The target is a DUF4488 domain-containing protein from Gammaproteobacteria, possibly just one domain of it. Its modelled binding site consists mostly of beta strands, with aromatic and aliphatic side chains lying among charged ones. The binder is a nanobody.

Target sequence: MKRLTKITLIGIFILSANAFANPFSGTWKLVAGEYINHEGVLVNYQDLNLSSIKVITNRYFSFVSMSGDKFWSSGTGKFSYTNDEYIEVPIYTSYKTASGKTYTFSYQLLGDIWHNARWENGLRVEYETWQRIE

Starting nanobody: QVQLVESGGGLVQAGGSLRLSCAASGFTSSIQAMAWFRRAPGKEREFVAAISLINGSTFYTDSVKGRFTISRDHAKNTVSLQMNSLRPEDTAVYYCAALVEFYGTVYRFDYWGQGTRVTVSA

Predicted structure:
């Protein structure tokens, strides 16, 4: 009983920290990515000269993407996750998106490395890798 | 049927100019950006230029800045690449690409043309 262990306030604090600190929390840098277009051609993100930083808080994400030294895109919104899926719901974006549209990925978290994949009809159509920098 | 068709490639001497065009047809959703990529013999495909169809912003790889200009012709639903002061290292197959949907933080140029060949002789 967590409250009956009042001397274990560290335990309550640890559980509160776990309830605050989701596994995605932090600052992430895009380090790799690829997608397959509708014609089946593989495209690597480095071909677009992209750099991106994504910040994840308790319930929000925010990112900025650059093409070289020029602004390319940004977005901020809510995120959620399940055991299997990472989900973004954009609120403010530099690009057009439908109101309330969800963006769903399967994920792997391996310490400071985060892999996201998007699937269409059982085929992996996008794959990106993020590295935690904070 | 969605198509991107490039034209305007050819053989040109160094210092010359070419204008590439890309005609987009069959799209049911708004195109949000268009780009040119190129693949030189023995090299990987590389980004050349892009234009946002939302706000008109243009983007160029460093090696073509000041020489190449991407533009749109809204009336003809085309995007063009004016290539001036051409160099032998600009020799490549040039591909047009279209971005219809941003997916989260990920960029997706989903539609690609077949390419048009540009050869720049010394």
């Amino acid at each position: 009983m967590k409250r009956l262990t009042k001397i274990t306030l560290i335990g309550i604090f640890i559980l509160s920290a776990n309830a605050f600190a989701n596994p995605f929390s932090g600052t992430w840098k895009l380090v790799a990515g690829e997608y397959i277009n509708h014609e089946g051609v593989l495209v690597n993100y480095q071909d677009l000269n992209l750099s991106s930083i994504k910040v994840i808080t308790n319930r929000y994400f925010s990112f900025v993407s650059m093409s070289g030294d020029k602004f390319w895109s940004s977005g901020t919104g809510k995120f959620s996750y399940t055991n299997d899926e990472y989900i973004e719901v954009p609120i403010y974006t530099s690009y057009k998106t439908a109101s309330g549209k969800t963006y769903t990925f399967s994920y792997q978290l391996l310490g400071d490395i985060w892999h996201n994949a998007r699937w269409e009809n059982g085929l992996r159509v996008e794959y990106e890798t993020w590295q935690r920098i904070e | 049927q969605v198509q991107l068709v490039e034209s305007g490639g050819g053989l040109v001497q160094a210092g010359g100019s070419l204008r590439l065009s890309c005609a987009a047809s069959g799209f049911t959703s708004s195109i949000q950006a268009m780009a040119w990529f190129r693949r030189a013999p023995g090299k990987e495909r590389e980004f050349v230029a892009a234009i946002s169809l939302i706000n008109g912003s243009t983007f160029y790889t460093d090696s073509v800045k000041g020489r190449f200009t991407i533009s749109r012709d809204h009336a003809k639903n085309t995007v063009s690449l004016q290539m001036n002061s051409l160099r032998p290292e600009d020799t490549a197959v040039y591909y047009c690409a279209a971005l219809v949907e941003f997916y989260g933080t990920v960029y997706r140029f989903d539609y690609w043309g077949q390419g048009t060949r540009v050869t720049v002789s010394a």

No experiment stands behind the structures or binding outcomes here; all are computed predictions. Numbering is sequential along each chain and follows no antibody scheme. Each variant was made from the best design so far, called the parent sequence, and every change was in the binder, whose CDR3 loop supplied most of the starting interface.

## Variant 1: positions 32 and 108

Gln32 to Glu in CDR1 accompanied Arg108 to Ile in CDR3. The glutamine had hydrogen-bonded to the backbone of target Lys96, while the arginine lay against target Tyr35, near Arg118, and formed a salt bridge with Glu120. The binder bearing both changes was predicted to stick less well than the parent sequence. No reliable pose emerged, so lost polar contacts are only a possible explanation.

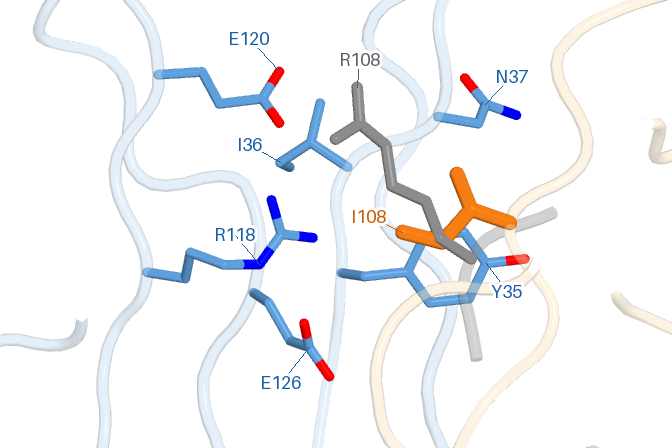
Arg108 to Ile, with the old side chain gray, the new one orange, and target residues including Tyr35 and Glu120 blue. These views use one predicted model apiece and draw its polar contacts as dashes; a bond that most other predictions lack is treated as absent in the text.

## Variant 2: position 105

Thr105 to Pro replaced a CDR3 residue that hydrogen-bonded to target Lys54 and touched Phe63 and Trp130. Modelled with the target, this variant seemed a weaker binder. Its placement was uncertain, but proline, which restricts the backbone, may have suited this version of the loop poorly.

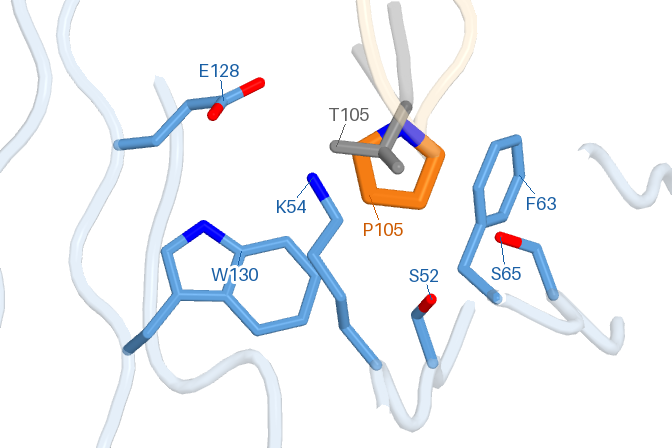
Thr105 to Pro, beside target Lys54, Phe63 and Trp130.

## Variant 3: positions 102 and 110

Phe102 to Lys was paired with Asp110 to Tyr, both in CDR3. Phe102 had rested on target Ser73 and Tyr95, whereas Asp110 only grazed target Tyr35, Asn37 and His38. With these changes, predicted recognition deteriorated. The complex could not be modelled dependably; lost aromatic packing is plausible, but either change could have been responsible.

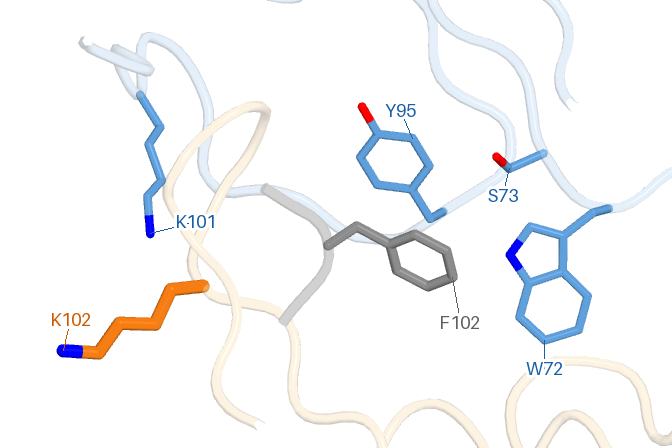
Phe102 to Lys, overlaid on the parent's pose near target Ser73 and Tyr95.

## Variant 4: positions 101 and 104

In CDR3, Glu101 to Asp shortened the salt-bridge partner of target Lys101, and Gly104 to His enlarged a residue whose backbone bonded to target Tyr95. This binder was expected to hold less well than the parent sequence. No trustworthy pose was available to show whether aspartate fell short or histidine lacked room.

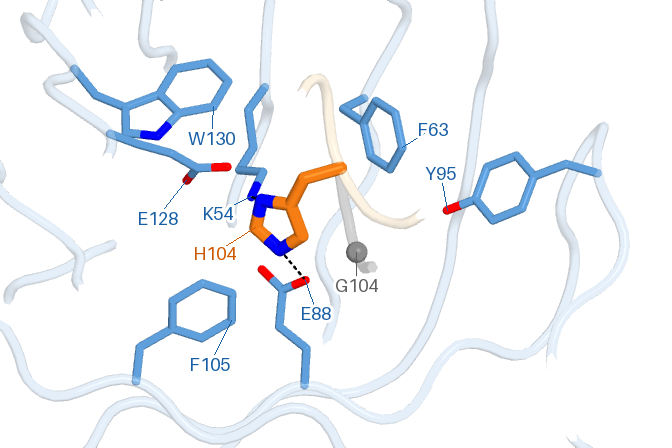
Gly104 to His, with target Phe63, Tyr95 and Trp130.

## Variant 5: position 107

Tyr107 to Pro removed a CDR3 ring that contacted target Leu48, Leu50 and Trp72, with a hydrogen bond to the last. In the model, the variant appeared to bind more strongly, and it replaced the starting design as the parent sequence.

Pro107 touched only Trp72, and binder Arg108 lost its bridge to target Glu120. However, binder Arg45, Phe47 and Asp110 gained packing against target Val41, Asp47 and His38, respectively. Proline may have set the loop in a shape that seated the wider interface better.

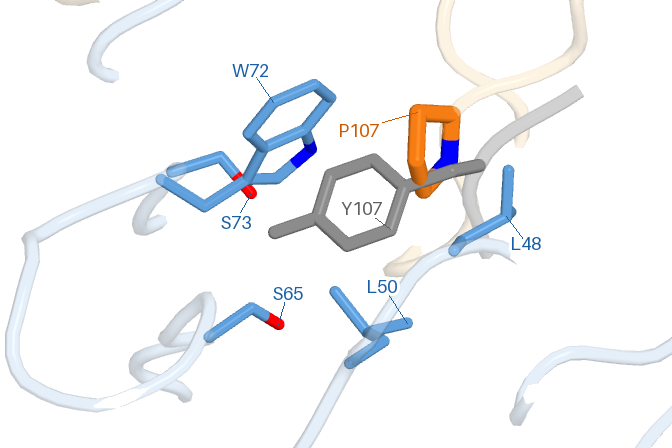
Tyr107 to Pro, near target Leu48, Leu50 and Trp72.

## Variant 6: position 107

Pro107 to Arg put a long, charged side chain where proline had met target Trp72. Computed recognition deteriorated sharply. No convincing pose was found, but a more flexible loop and a charge beside hydrophobic residues could both have been costly.

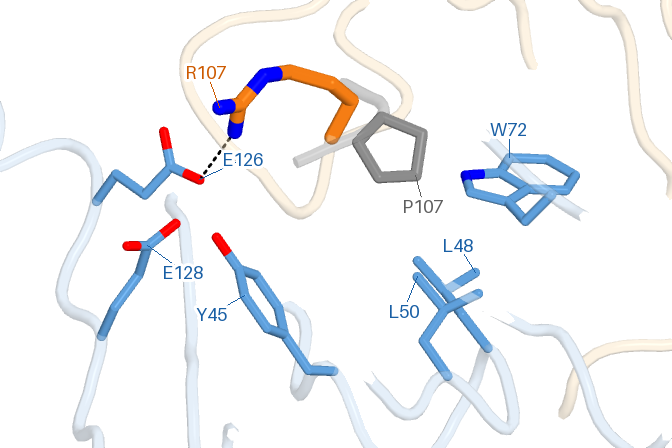
Pro107 to Arg, with target Tyr45, Leu50 and Trp72.

## Variant 7: positions 105 and 109

Thr105 to Ser came with Phe109 to Tyr in CDR3. Thr105 had touched target Phe63 and Trp130; Phe109 lay on target Trp72 and bonded through its backbone to Tyr35. The resulting binder was predicted to stick about as well as the parent sequence, which was retained.

Ser105 lost the Trp130 contact but gained a backbone hydrogen bond to target Ser65. Tyr109 kept the old contacts and added target Leu48. These gains and losses, with others in the binder's framework, may have cancelled.

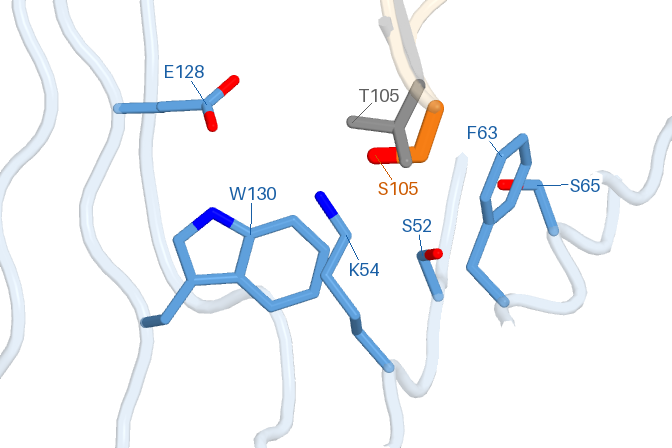
Thr105 to Ser, beside target Phe63, Ser65 and Trp130.

## Variant 8: positions 102 and 105

Phe102 to Tyr was combined with Thr105 to Pro. Phe102 had contacted target Trp72, Ser73 and Tyr95, with a backbone hydrogen bond to target Tyr103, while Thr105 sat against target Phe63 and Trp130. The modelled variant seemed a stronger binder, and both changes were carried forward.

Tyr102 kept only the Tyr95 contact. Pro105 retained both aromatic partners and added a backbone bond to target Ser65, while binder Arg108 gained a salt bridge with target Glu126. Since the same proline had fared worse in variant 2, its effect probably depended on its neighbours, now Tyr102 and Pro107.

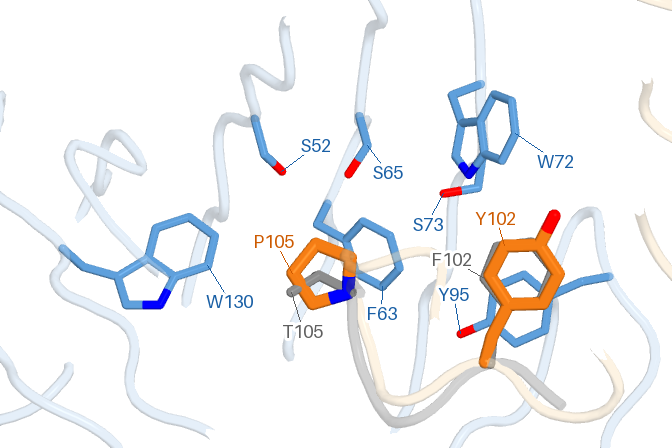
Thr105 to Pro and Phe102 to Tyr, with target Phe63, Ser65, Tyr95 and Trp130.

## Variant 9: positions 102 and 106

Tyr102 to Phe removed a hydroxyl beside target Tyr95, and Val106 to Phe enlarged a CDR3 residue touching target Tyr45 and Leu50. Predicted recognition declined. Phe102 regained its backbone bond, and Phe106 additionally reached target Leu30, Glu128 and Trp130, but binder Pro107 lost contact with Leu50. The larger ring may have displaced its neighbour, although the two changes were not separated.

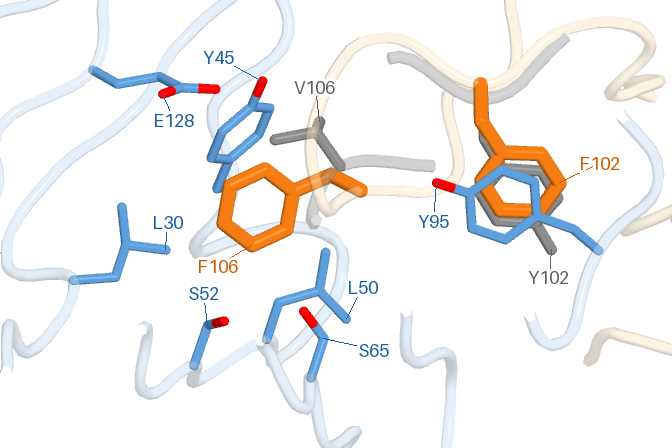
Val106 to Phe and Tyr102 to Phe, among target Leu30, Tyr45, Leu50 and Tyr95.

## Variant 10: position 107

Pro107 to Leu replaced a residue now nestled against target Leu48, Leu50 and Trp72. The leucine-bearing binder was expected to stick far worse than the parent sequence. Leu107 reached only Trp72. Tyrosine, arginine and leucine had all trailed proline, suggesting that compactness or backbone constraint mattered more than hydrophobicity alone.

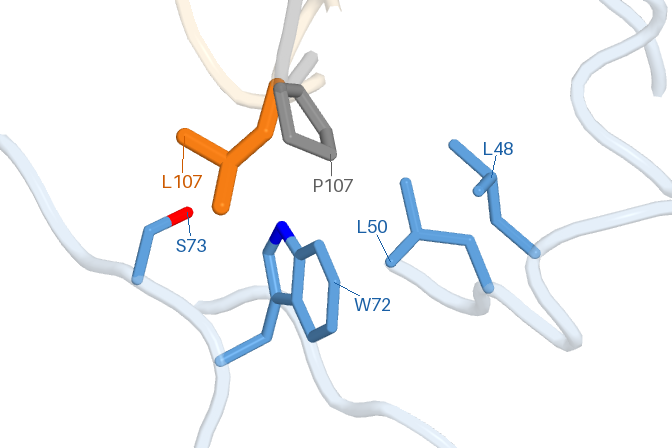
Pro107 to Leu, beside target Leu48, Leu50 and Trp72.

## Variant 11: position 108

Arg108 to Glu reversed a charge that lay against target Tyr35 and paired with Glu126, close to the target's positive Arg118. In the model, this variant seemed a much weaker binder. It had no dependable pose, but trading a salt bridge for repulsion from Glu126 probably outweighed any attraction to Arg118.

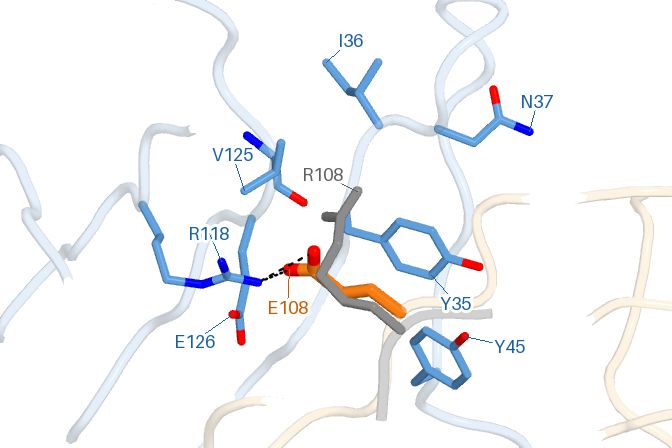
Arg108 to Glu, with target Tyr35, Arg118 and Glu126.

## Variant 12: position 105

Pro105 to Ala trimmed the residue that touched target Phe63 and Trp130 and bonded to Ser65. Computed recognition improved, and alanine entered the parent sequence. It preserved all those contacts, while binder Phe47, Glu101 and Tyr103 gained packing against target Asp47, Tyr103 and Phe105, respectively. A methyl group apparently sufficed, and the freer backbone may have let nearby residues settle.

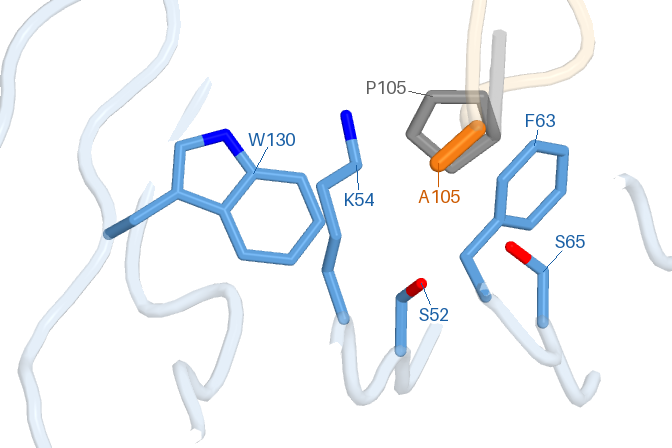
Pro105 to Ala, near target Phe63, Ser65 and Trp130.

## Variant 13: positions 52 and 57

Ser52 to Asn and Ser57 to Asn altered CDR2 residues that had made no consistent target contact. The binder bearing both was predicted to stick better and became the parent sequence. Asn52 hydrogen-bonded to the backbone of target Trp72, and Asn57 to that of Phe71. The longer amides probably spanned gaps that serine could not, though their separate contributions are unknown.

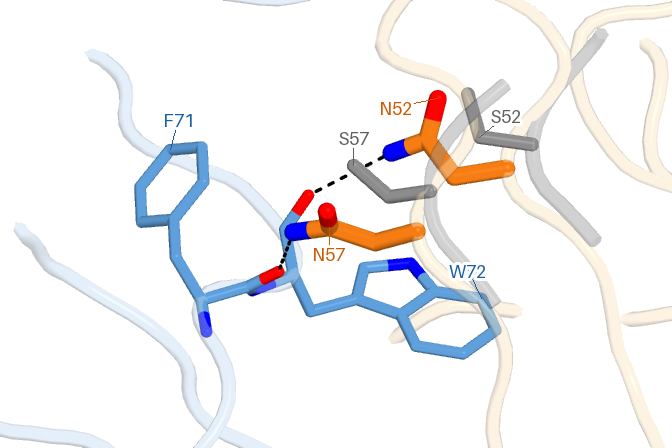
Ser52 to Asn and Ser57 to Asn, alongside target Phe71 and Trp72.

## Variant 14: position 105

Ala105 to Pro restored the ring where alanine met target Phe63, Trp130 and Ser65. The modelled variant appeared weaker than the parent sequence. Proline kept those contacts, but despite some gains elsewhere, binder Glu101, Tyr102 and Tyr103 each lost an interaction. As in variant 12, the difference seemed to act through the surrounding loop.

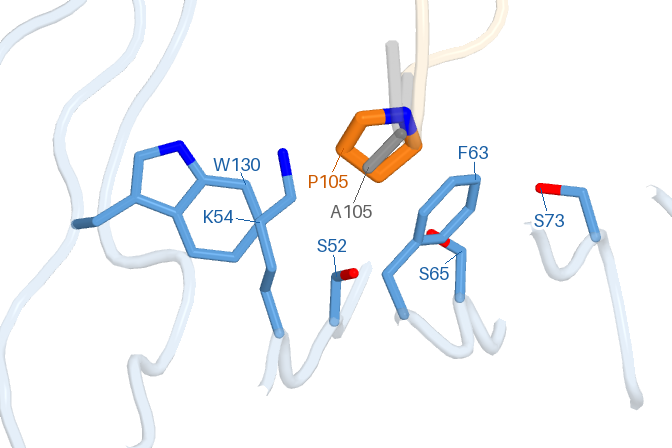
Ala105 to Pro, with target Phe63, Ser65 and Trp130.

## Variant 15: position 106

Val106 to Lys introduced a charge where valine had rested on target Tyr45 and Leu50. Predicted recognition worsened. Lysine kept those partners and even formed salt bridges with target Glu126 and Glu128, so the contacts alone do not explain the result. Stripping water from its charge may have cost more than the bridges returned.

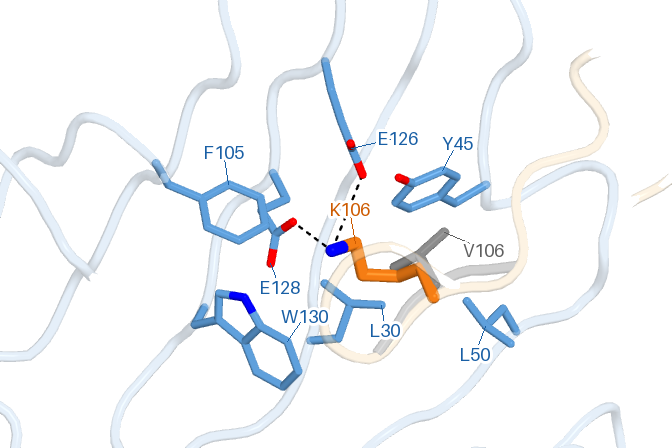
Val106 to Lys, among target Tyr45, Leu50, Glu126 and Glu128.

## Variant 16: positions 52 and 105

Asn52 to Arg accompanied Ala105 to Ser. Asn52 had bonded to the backbone of target Trp72, and Ala105 had contacted target Phe63, Trp130 and Ser65. This binder was expected to hold far less well than the parent sequence.

Arg52 bonded to the backbones of target Trp72 and Ser94, but binder Asn57 lost its bond to target Phe71. Ser105 gained a bond to target Lys54 and lost Trp130. Serine had been tolerated in variant 7, which casts suspicion on the bulky arginine without isolating it.

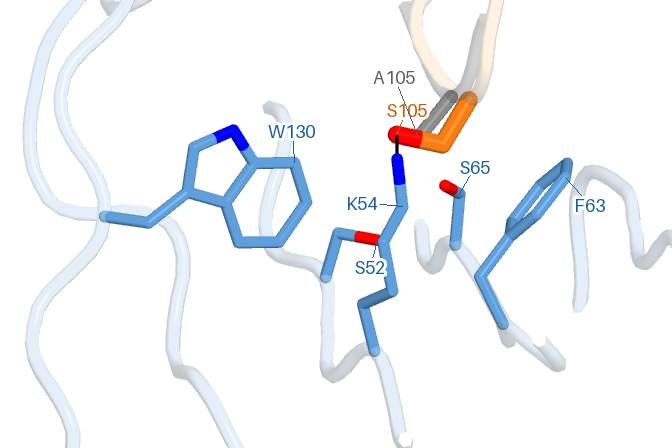
Ala105 to Ser, beside target Lys54, Phe63 and Trp130.

## What the predictions favor

The best design overall was variant 13, predicted to bind far better than the start and modelled with a confident interface. It carried Ser52 to Asn, Ser57 to Asn, Phe102 to Tyr, Thr105 to Ala and Tyr107 to Pro.

Final nanobody: QVQLVESGGGLVQAGGSLRLSCAASGFTSSIQAMAWFRRAPGKEREFVAAINLINGNTFYTDSVKGRFTISRDHAKNTVSLQMNSLRPEDTAVYYCAALVEYYGAVPRFDYWGQGTRVTVSA

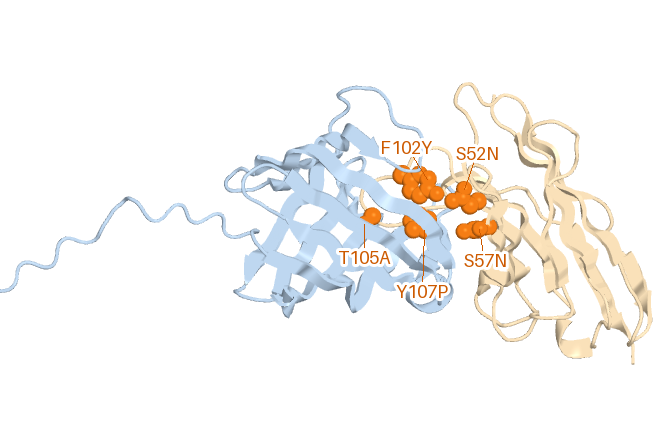
The final complex, with the target pale blue, the binder pale orange and side chains that differ from the start as orange spheres.

The predictions favor compact, nonpolar residues in the middle of the binder's CDR3: alanine at 105 against target Phe63 and Trp130, valine at 106 against Tyr45 and Leu50, and proline at 107 against Leu50 and Trp72. Beside them, they favor arginine at 108, facing target Glu126.

Target Trp72 was a hub, surrounded also by the binder's aromatic Phe59, Tyr102 and Phe109, while the asparagine pair at 52 and 57 bonded to the target backbone there. Binder Gln32 and Glu101 engaged target Lys96 and Lys101, though neither was changed alone.

The predictions argue against larger side chains at 107, a negative charge at 108 and lysine at 106, and less certainly against bulk at 52, 104 and 106. They favor a loop that fits as a whole over a side chain that merely adds contacts.